The target is methylglyoxal synthase from the Terrabacteria group: MKIALVAHEVKAAELIDFVVAYRELFERHELYATGTTATMLTDVTRLSINRMRPGDQQIGAMVAQNDVDLLIFFRDPLASLGHQADITALLRLCDVQSIPVATNMATAEILVRSLDLGYFDWRYAVQTKDLRTETELRASGME

The starting antibody Fv, numbered sequentially along each chain, is: VH: QVQLVQSGAEVKKPGASVKVSCKAFGYDFTEYTIHWVRQAPGQGLEWVGWILPFTDKTNYAQKFQGRVTMTRDTSISTAYMELSRLRSDDTAVYYCARFGDGGTGLAIWGQGTMVTVSS VL: DIQMTQSPSSVSASVGDRVTIACRASESIKKWLNWYQQRPGKAPQLLIYAASNLHSGVPSRFSGSGSGTDFTLTINSLQPEDFATYYCQQDRGPPYTFGGGTKLEIK

Every structure and outcome here is predicted, and none is measured.

What happens with heavy-chain T30Y/E31F in CDR-H1 and light-chain D91L in CDR-L3? Predicted binding is improved, and this design becomes the parent. Heavy-chain Phe31 gives up glutamate's hydrogen bond to target Thr36 but lies against both Thr36 and Met40, plausibly suiting their nonpolar surfaces. Heavy-chain Tyr30 makes no lasting contact. Light-chain Leu91 trades a salt bridge with target Arg46 for packing and a backbone hydrogen bond. No single mutation can take the credit.

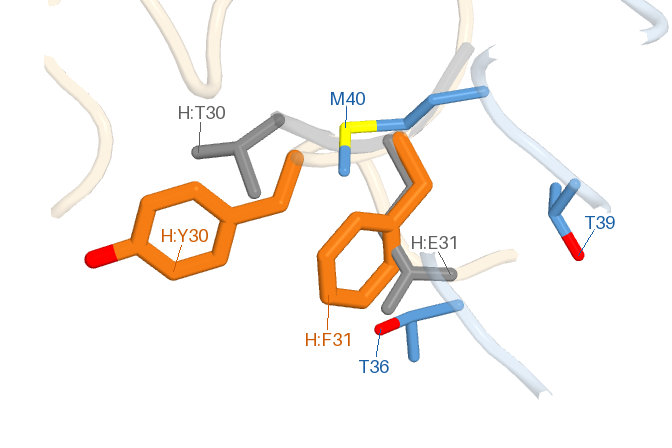
Heavy-chain T30Y/E31F near target Thr36, Thr39 and Met40, with old side chains gray, new ones orange and target residues blue. These views use one predicted model apiece and draw its polar contacts as dashes; some don't hold up in repeat predictions, and the text doesn't count them.

How does heavy-chain T55L in CDR-H2 fare? It ranks lower and is dropped. Threonine touches target Ala13, and leucine reaches Ala12 as well. However, heavy-chain Phe54 loses Ala12 and heavy-chain Tyr32 loses target Asp43, so the larger side chain may displace its neighbors.

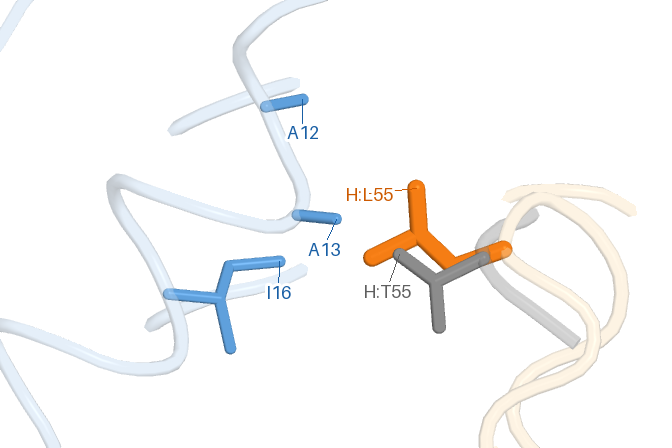
Heavy-chain T55L beside target Ala12, Ala13 and Ile16.

What about heavy-chain F31V with light-chain K30N/L91W? Predicted binding is much weaker, so the parent stays. Heavy-chain Val31 still meets target Thr36 and Met40 and adds Thr39. In CDR-L1, Asn30 touches target Glu24 but lacks lysine's salt bridge to Glu27, while light-chain Trp91 moves a backbone hydrogen bond from target Arg46 to Arg23. Tryptophan's bulk may contribute, but its effect is not isolated.

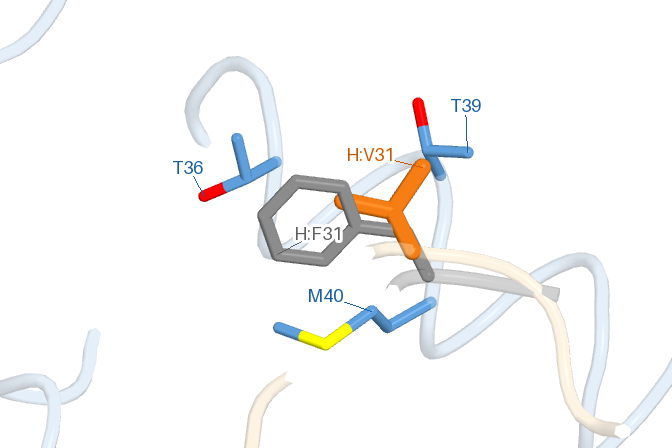
Heavy-chain F31V with target Thr36, Thr39 and Met40.

Where does heavy-chain F31Y/L52F with light-chain R92Q rank? Far lower, and it is discarded. In the parent, both heavy-chain residues rest against target Met40, and light-chain Arg92 pairs with target Glu24. The model cannot place the variant reliably, so there are no new contacts to explain the drop.

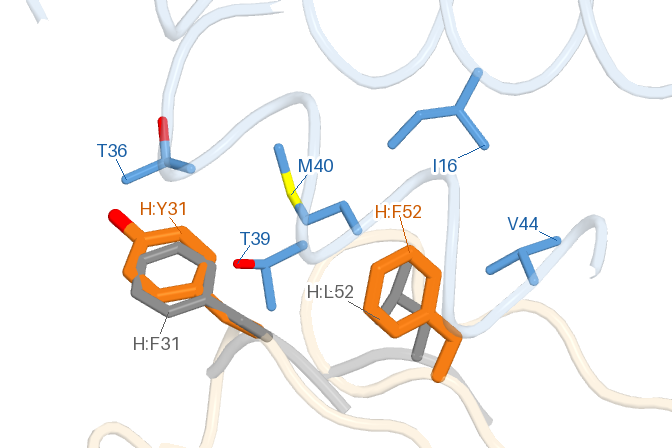
Heavy-chain F31Y/L52F with target Ile16, Thr36, Met40 and Val44.

What does light-chain W32Y in CDR-L1 do? It is predicted to be helpful and is carried forward. Tyrosine keeps tryptophan's contact with target Arg46 and also touches and hydrogen-bonds to Glu27. A smaller ring bearing a hydroxyl seems to suit this charged patch. Arg46 also gains contacts with heavy-chain Phe99 and Gly103, while losing those with light-chain Leu91.

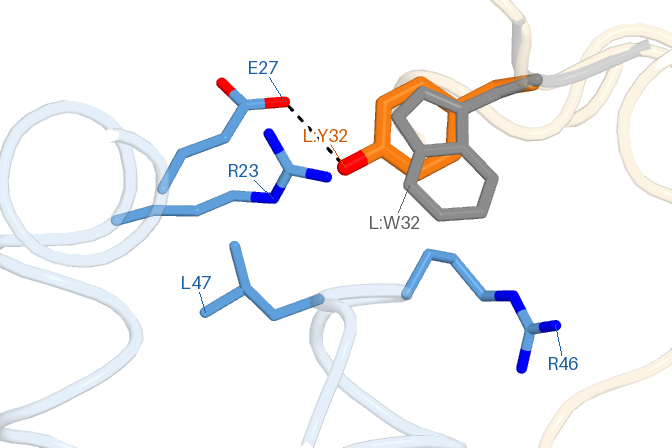
Light-chain W32Y near target Arg23, Glu27 and Arg46, with the old binder overlaid on the new pose.

How does heavy-chain Y32H with light-chain L91D compare? The design ranks higher and becomes the parent. Heavy-chain His32 touches target Thr39, as tyrosine does. Light-chain Leu91 only grazes target Arg46, whereas the restored aspartate sits against it and forms a salt bridge. That charge pair is the likelier explanation, though the mutations are not tested separately.

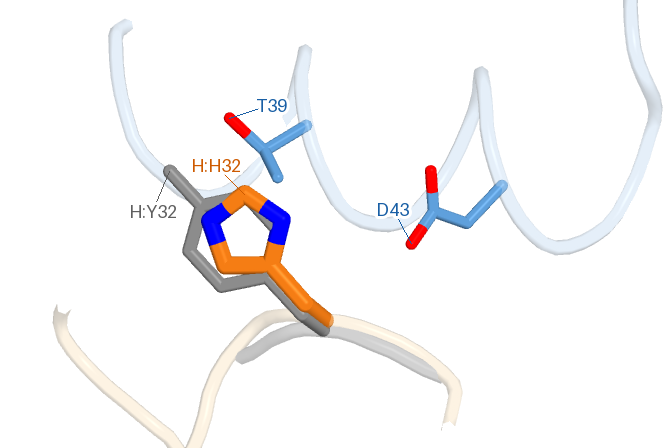
Heavy-chain Y32H beside target Thr39 and Asp43.

What follows from heavy-chain L52M with light-chain Y96N? Predicted binding is reduced, and neither is kept. Heavy-chain Met52 meets target Ile16 and Val44 in place of Met40. Light-chain Asn96 loses the ring that lies against target Arg46, and heavy-chain Thr33 loses a hydrogen bond to target Asp43. Any of these changes could matter.

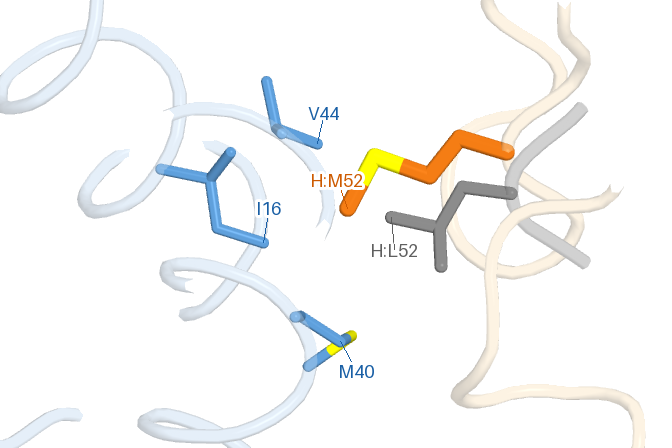
Heavy-chain L52M among target Ile16, Met40 and Val44.

What is the effect of heavy-chain F31G/F54G? Predicted binding is essentially unchanged, and the parent stays. Ring contacts with target Glu9, Ala12, Thr36 and Met40 disappear. In exchange, heavy-chain Gly31 forms a backbone-to-backbone hydrogen bond with Met40, and heavy-chain His32 hydrogen-bonds to target Asp43. These polar contacts may offset the lost packing.

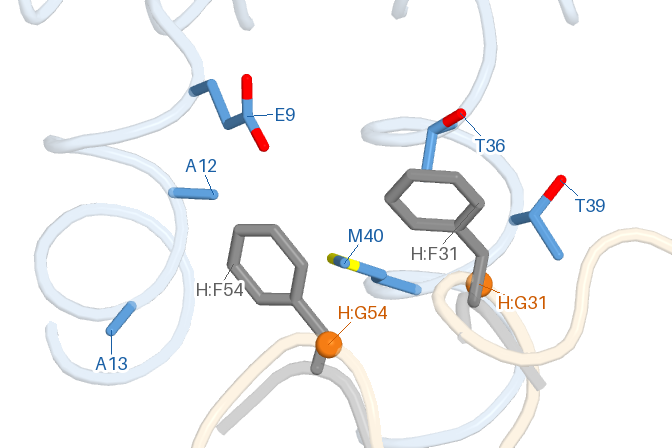
Heavy-chain F31G/F54G with target Glu9, Ala12, Thr36 and Met40.

How does the model judge heavy-chain F99N/G100Y in CDR-H3 with light-chain Y32W? It finds this design far less likely to bind, so the parent remains. Heavy-chain Asn99 hydrogen-bonds to target Asp43 but loses phenylalanine's contact with Arg46, and heavy-chain Tyr100 finds no stable partner. Light-chain Trp32 lacks tyrosine's hydrogen bonds to target Arg23 and Glu27. Backbone hydrogen bonds from heavy-chain Gly103 and Thr104 to Arg46 also vanish, suggesting that the pocket around this arginine comes apart.

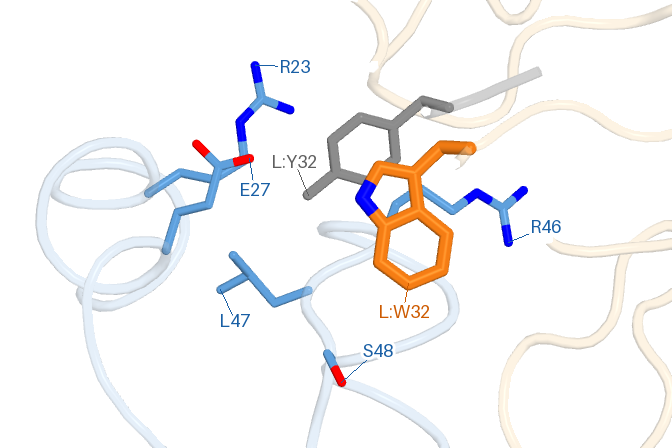
Light-chain Y32W near target Arg23, Glu27, Arg46 and Ser48.

What comes of heavy-chain T33S/F99V with light-chain D91I? The design ranks far below the parent and is set aside. All three original residues engage target Asp43, Arg46 or both, so disturbing that cluster is a plausible cause. The variant's pose is too uncertain to confirm this.

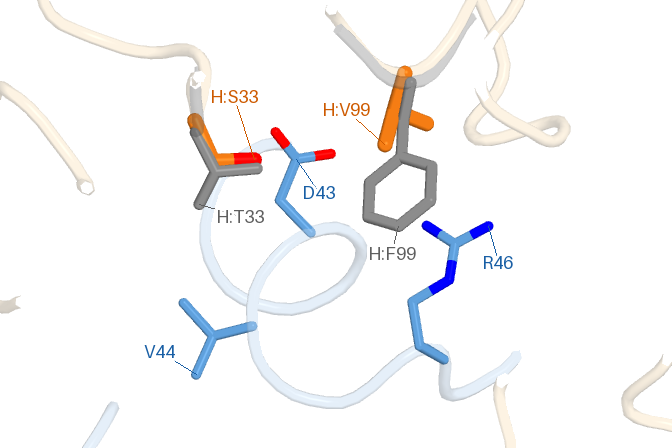
Heavy-chain T33S/F99V overlaid on the parent's pose, with target Asp43, Val44 and Arg46.

And heavy-chain F31G/F99N? The pair is predicted to be harmful and is not retained. Heavy-chain Gly31 only brushes the target, and Asn99 keeps contact with target Asp43 but loses Arg46. Since F31G is tolerated alongside F54G, suspicion falls on F99N, although here the glycine also lacks its hydrogen bond to target Met40.

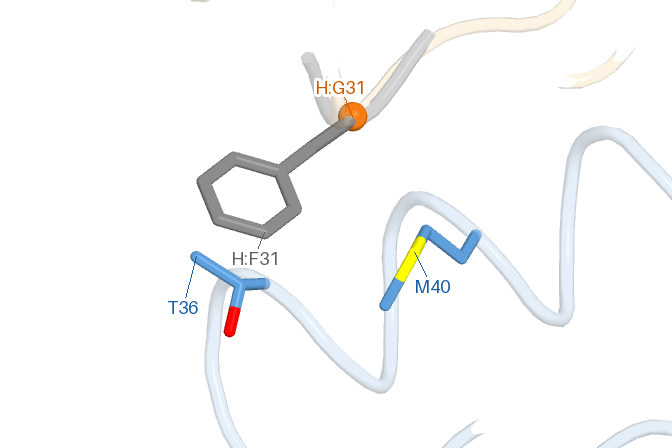
Heavy-chain F31G beside target Thr36 and Met40.

What does the charge reversal light-chain K30D do? It is predicted to be harmless, ranking about level with the parent, which stays. A salt bridge with target Glu27 gives way to two neighboring negative charges, and light-chain Tyr32 loses its hydrogen bond to target Arg23. The contacts do not explain this tolerance.

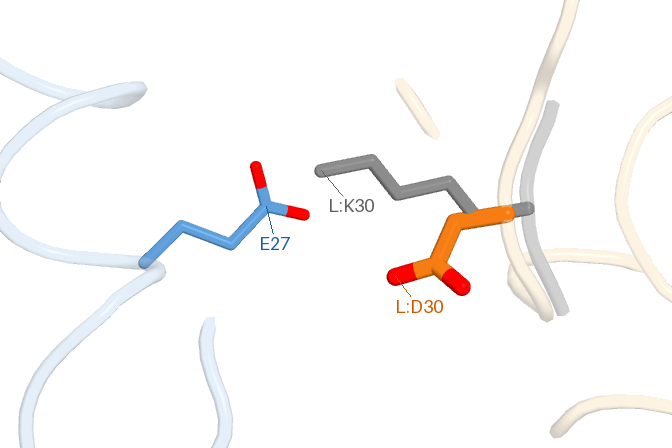
Light-chain K30D next to target Glu27.

How does heavy-chain T33Y in CDR-H1 turn out? Predicted binding is greatly reduced, and the mutation is dropped. Tyrosine keeps the backbone hydrogen bond to target Asp43 and adds contact with Val44, but threonine's side-chain hydrogen bond to Asp43 is gone. Light-chain Tyr96 also loses target Arg46. The site appears to need a small hydrogen-bonding side chain.

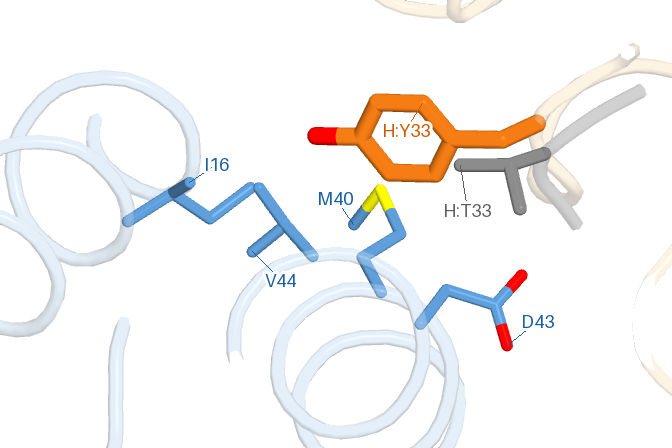
Heavy-chain T33Y with target Ile16, Met40, Asp43 and Val44.

Where does light-chain Y32I land? Predicted binding is about the same, and the parent is kept. Isoleucine only skims target Arg23 and Glu27, losing tyrosine's hydrogen bonds to both and its contact with Arg46. Tyrosine's earlier advantage may therefore owe more to removing tryptophan's bulk than to adding a hydroxyl.

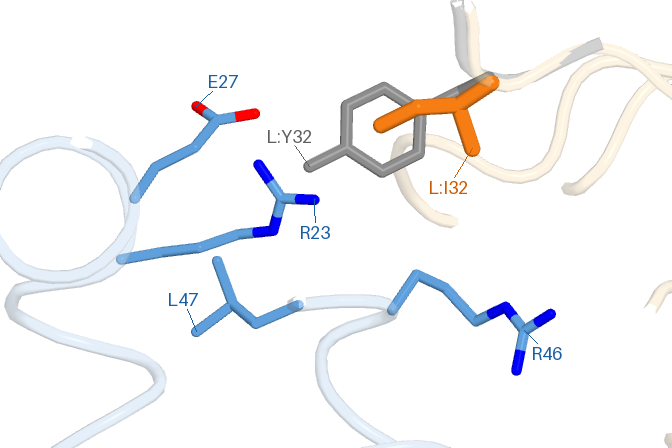
Light-chain Y32I near target Arg23, Glu27 and Arg46.

The best design overall carries heavy-chain T30Y/E31F/Y32H and light-chain W32Y, with light-chain Asp91 restored. It ranks far higher than the start, and its interface is confidently predicted: VH: QVQLVQSGAEVKKPGASVKVSCKAFGYDFYFHTIHWVRQAPGQGLEWVGWILPFTDKTNYAQKFQGRVTMTRDTSISTAYMELSRLRSDDTAVYYCARFGDGGTGLAIWGQGTMVTVSS VL: DIQMTQSPSSVSASVGDRVTIACRASESIKKYLNWYQQRPGKAPQLLIYAASNLHSGVPSRFSGSGSGTDFTLTINSLQPEDFATYYCQQDRGPPYTFGGGTKLEIK

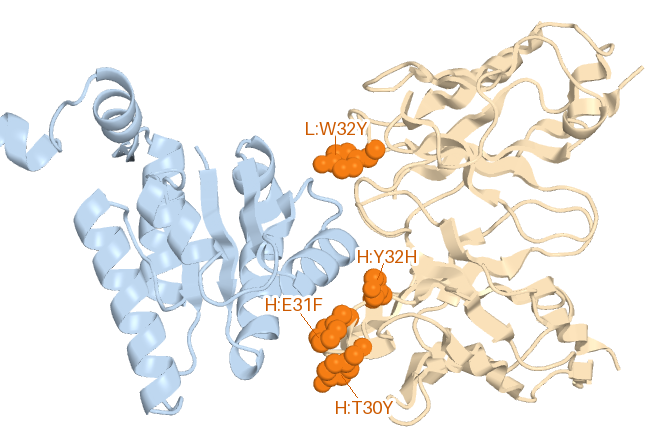
The final complex, with the target pale blue, the binder pale orange and side chains that differ from the start as orange spheres.

The predictions favor a binder that holds target Asp43 and surrounds Arg46. For Asp43, that means a small hydrogen-bonding side chain, as in heavy-chain Thr33. Around Arg46, they favor the rings of heavy-chain Phe99 and light-chain Tyr96, the negative charge of light-chain Asp91, and backbone hydrogen bonds from heavy-chain Gly103 and Thr104, though the side-chain evidence comes from combined mutations.

Elsewhere the model allows more freedom. Heavy-chain Phe31 and Phe54 cover target Met40 but can be replaced together by glycine, light-chain position 30 accepts either charge, and light-chain position 32 takes tyrosine or isoleucine. The predictions argue against tryptophan at that last position, tyrosine at heavy-chain 33, leucine at heavy-chain 55, and combinations that remove heavy-chain Phe99 or light-chain Tyr96 from around target Arg46.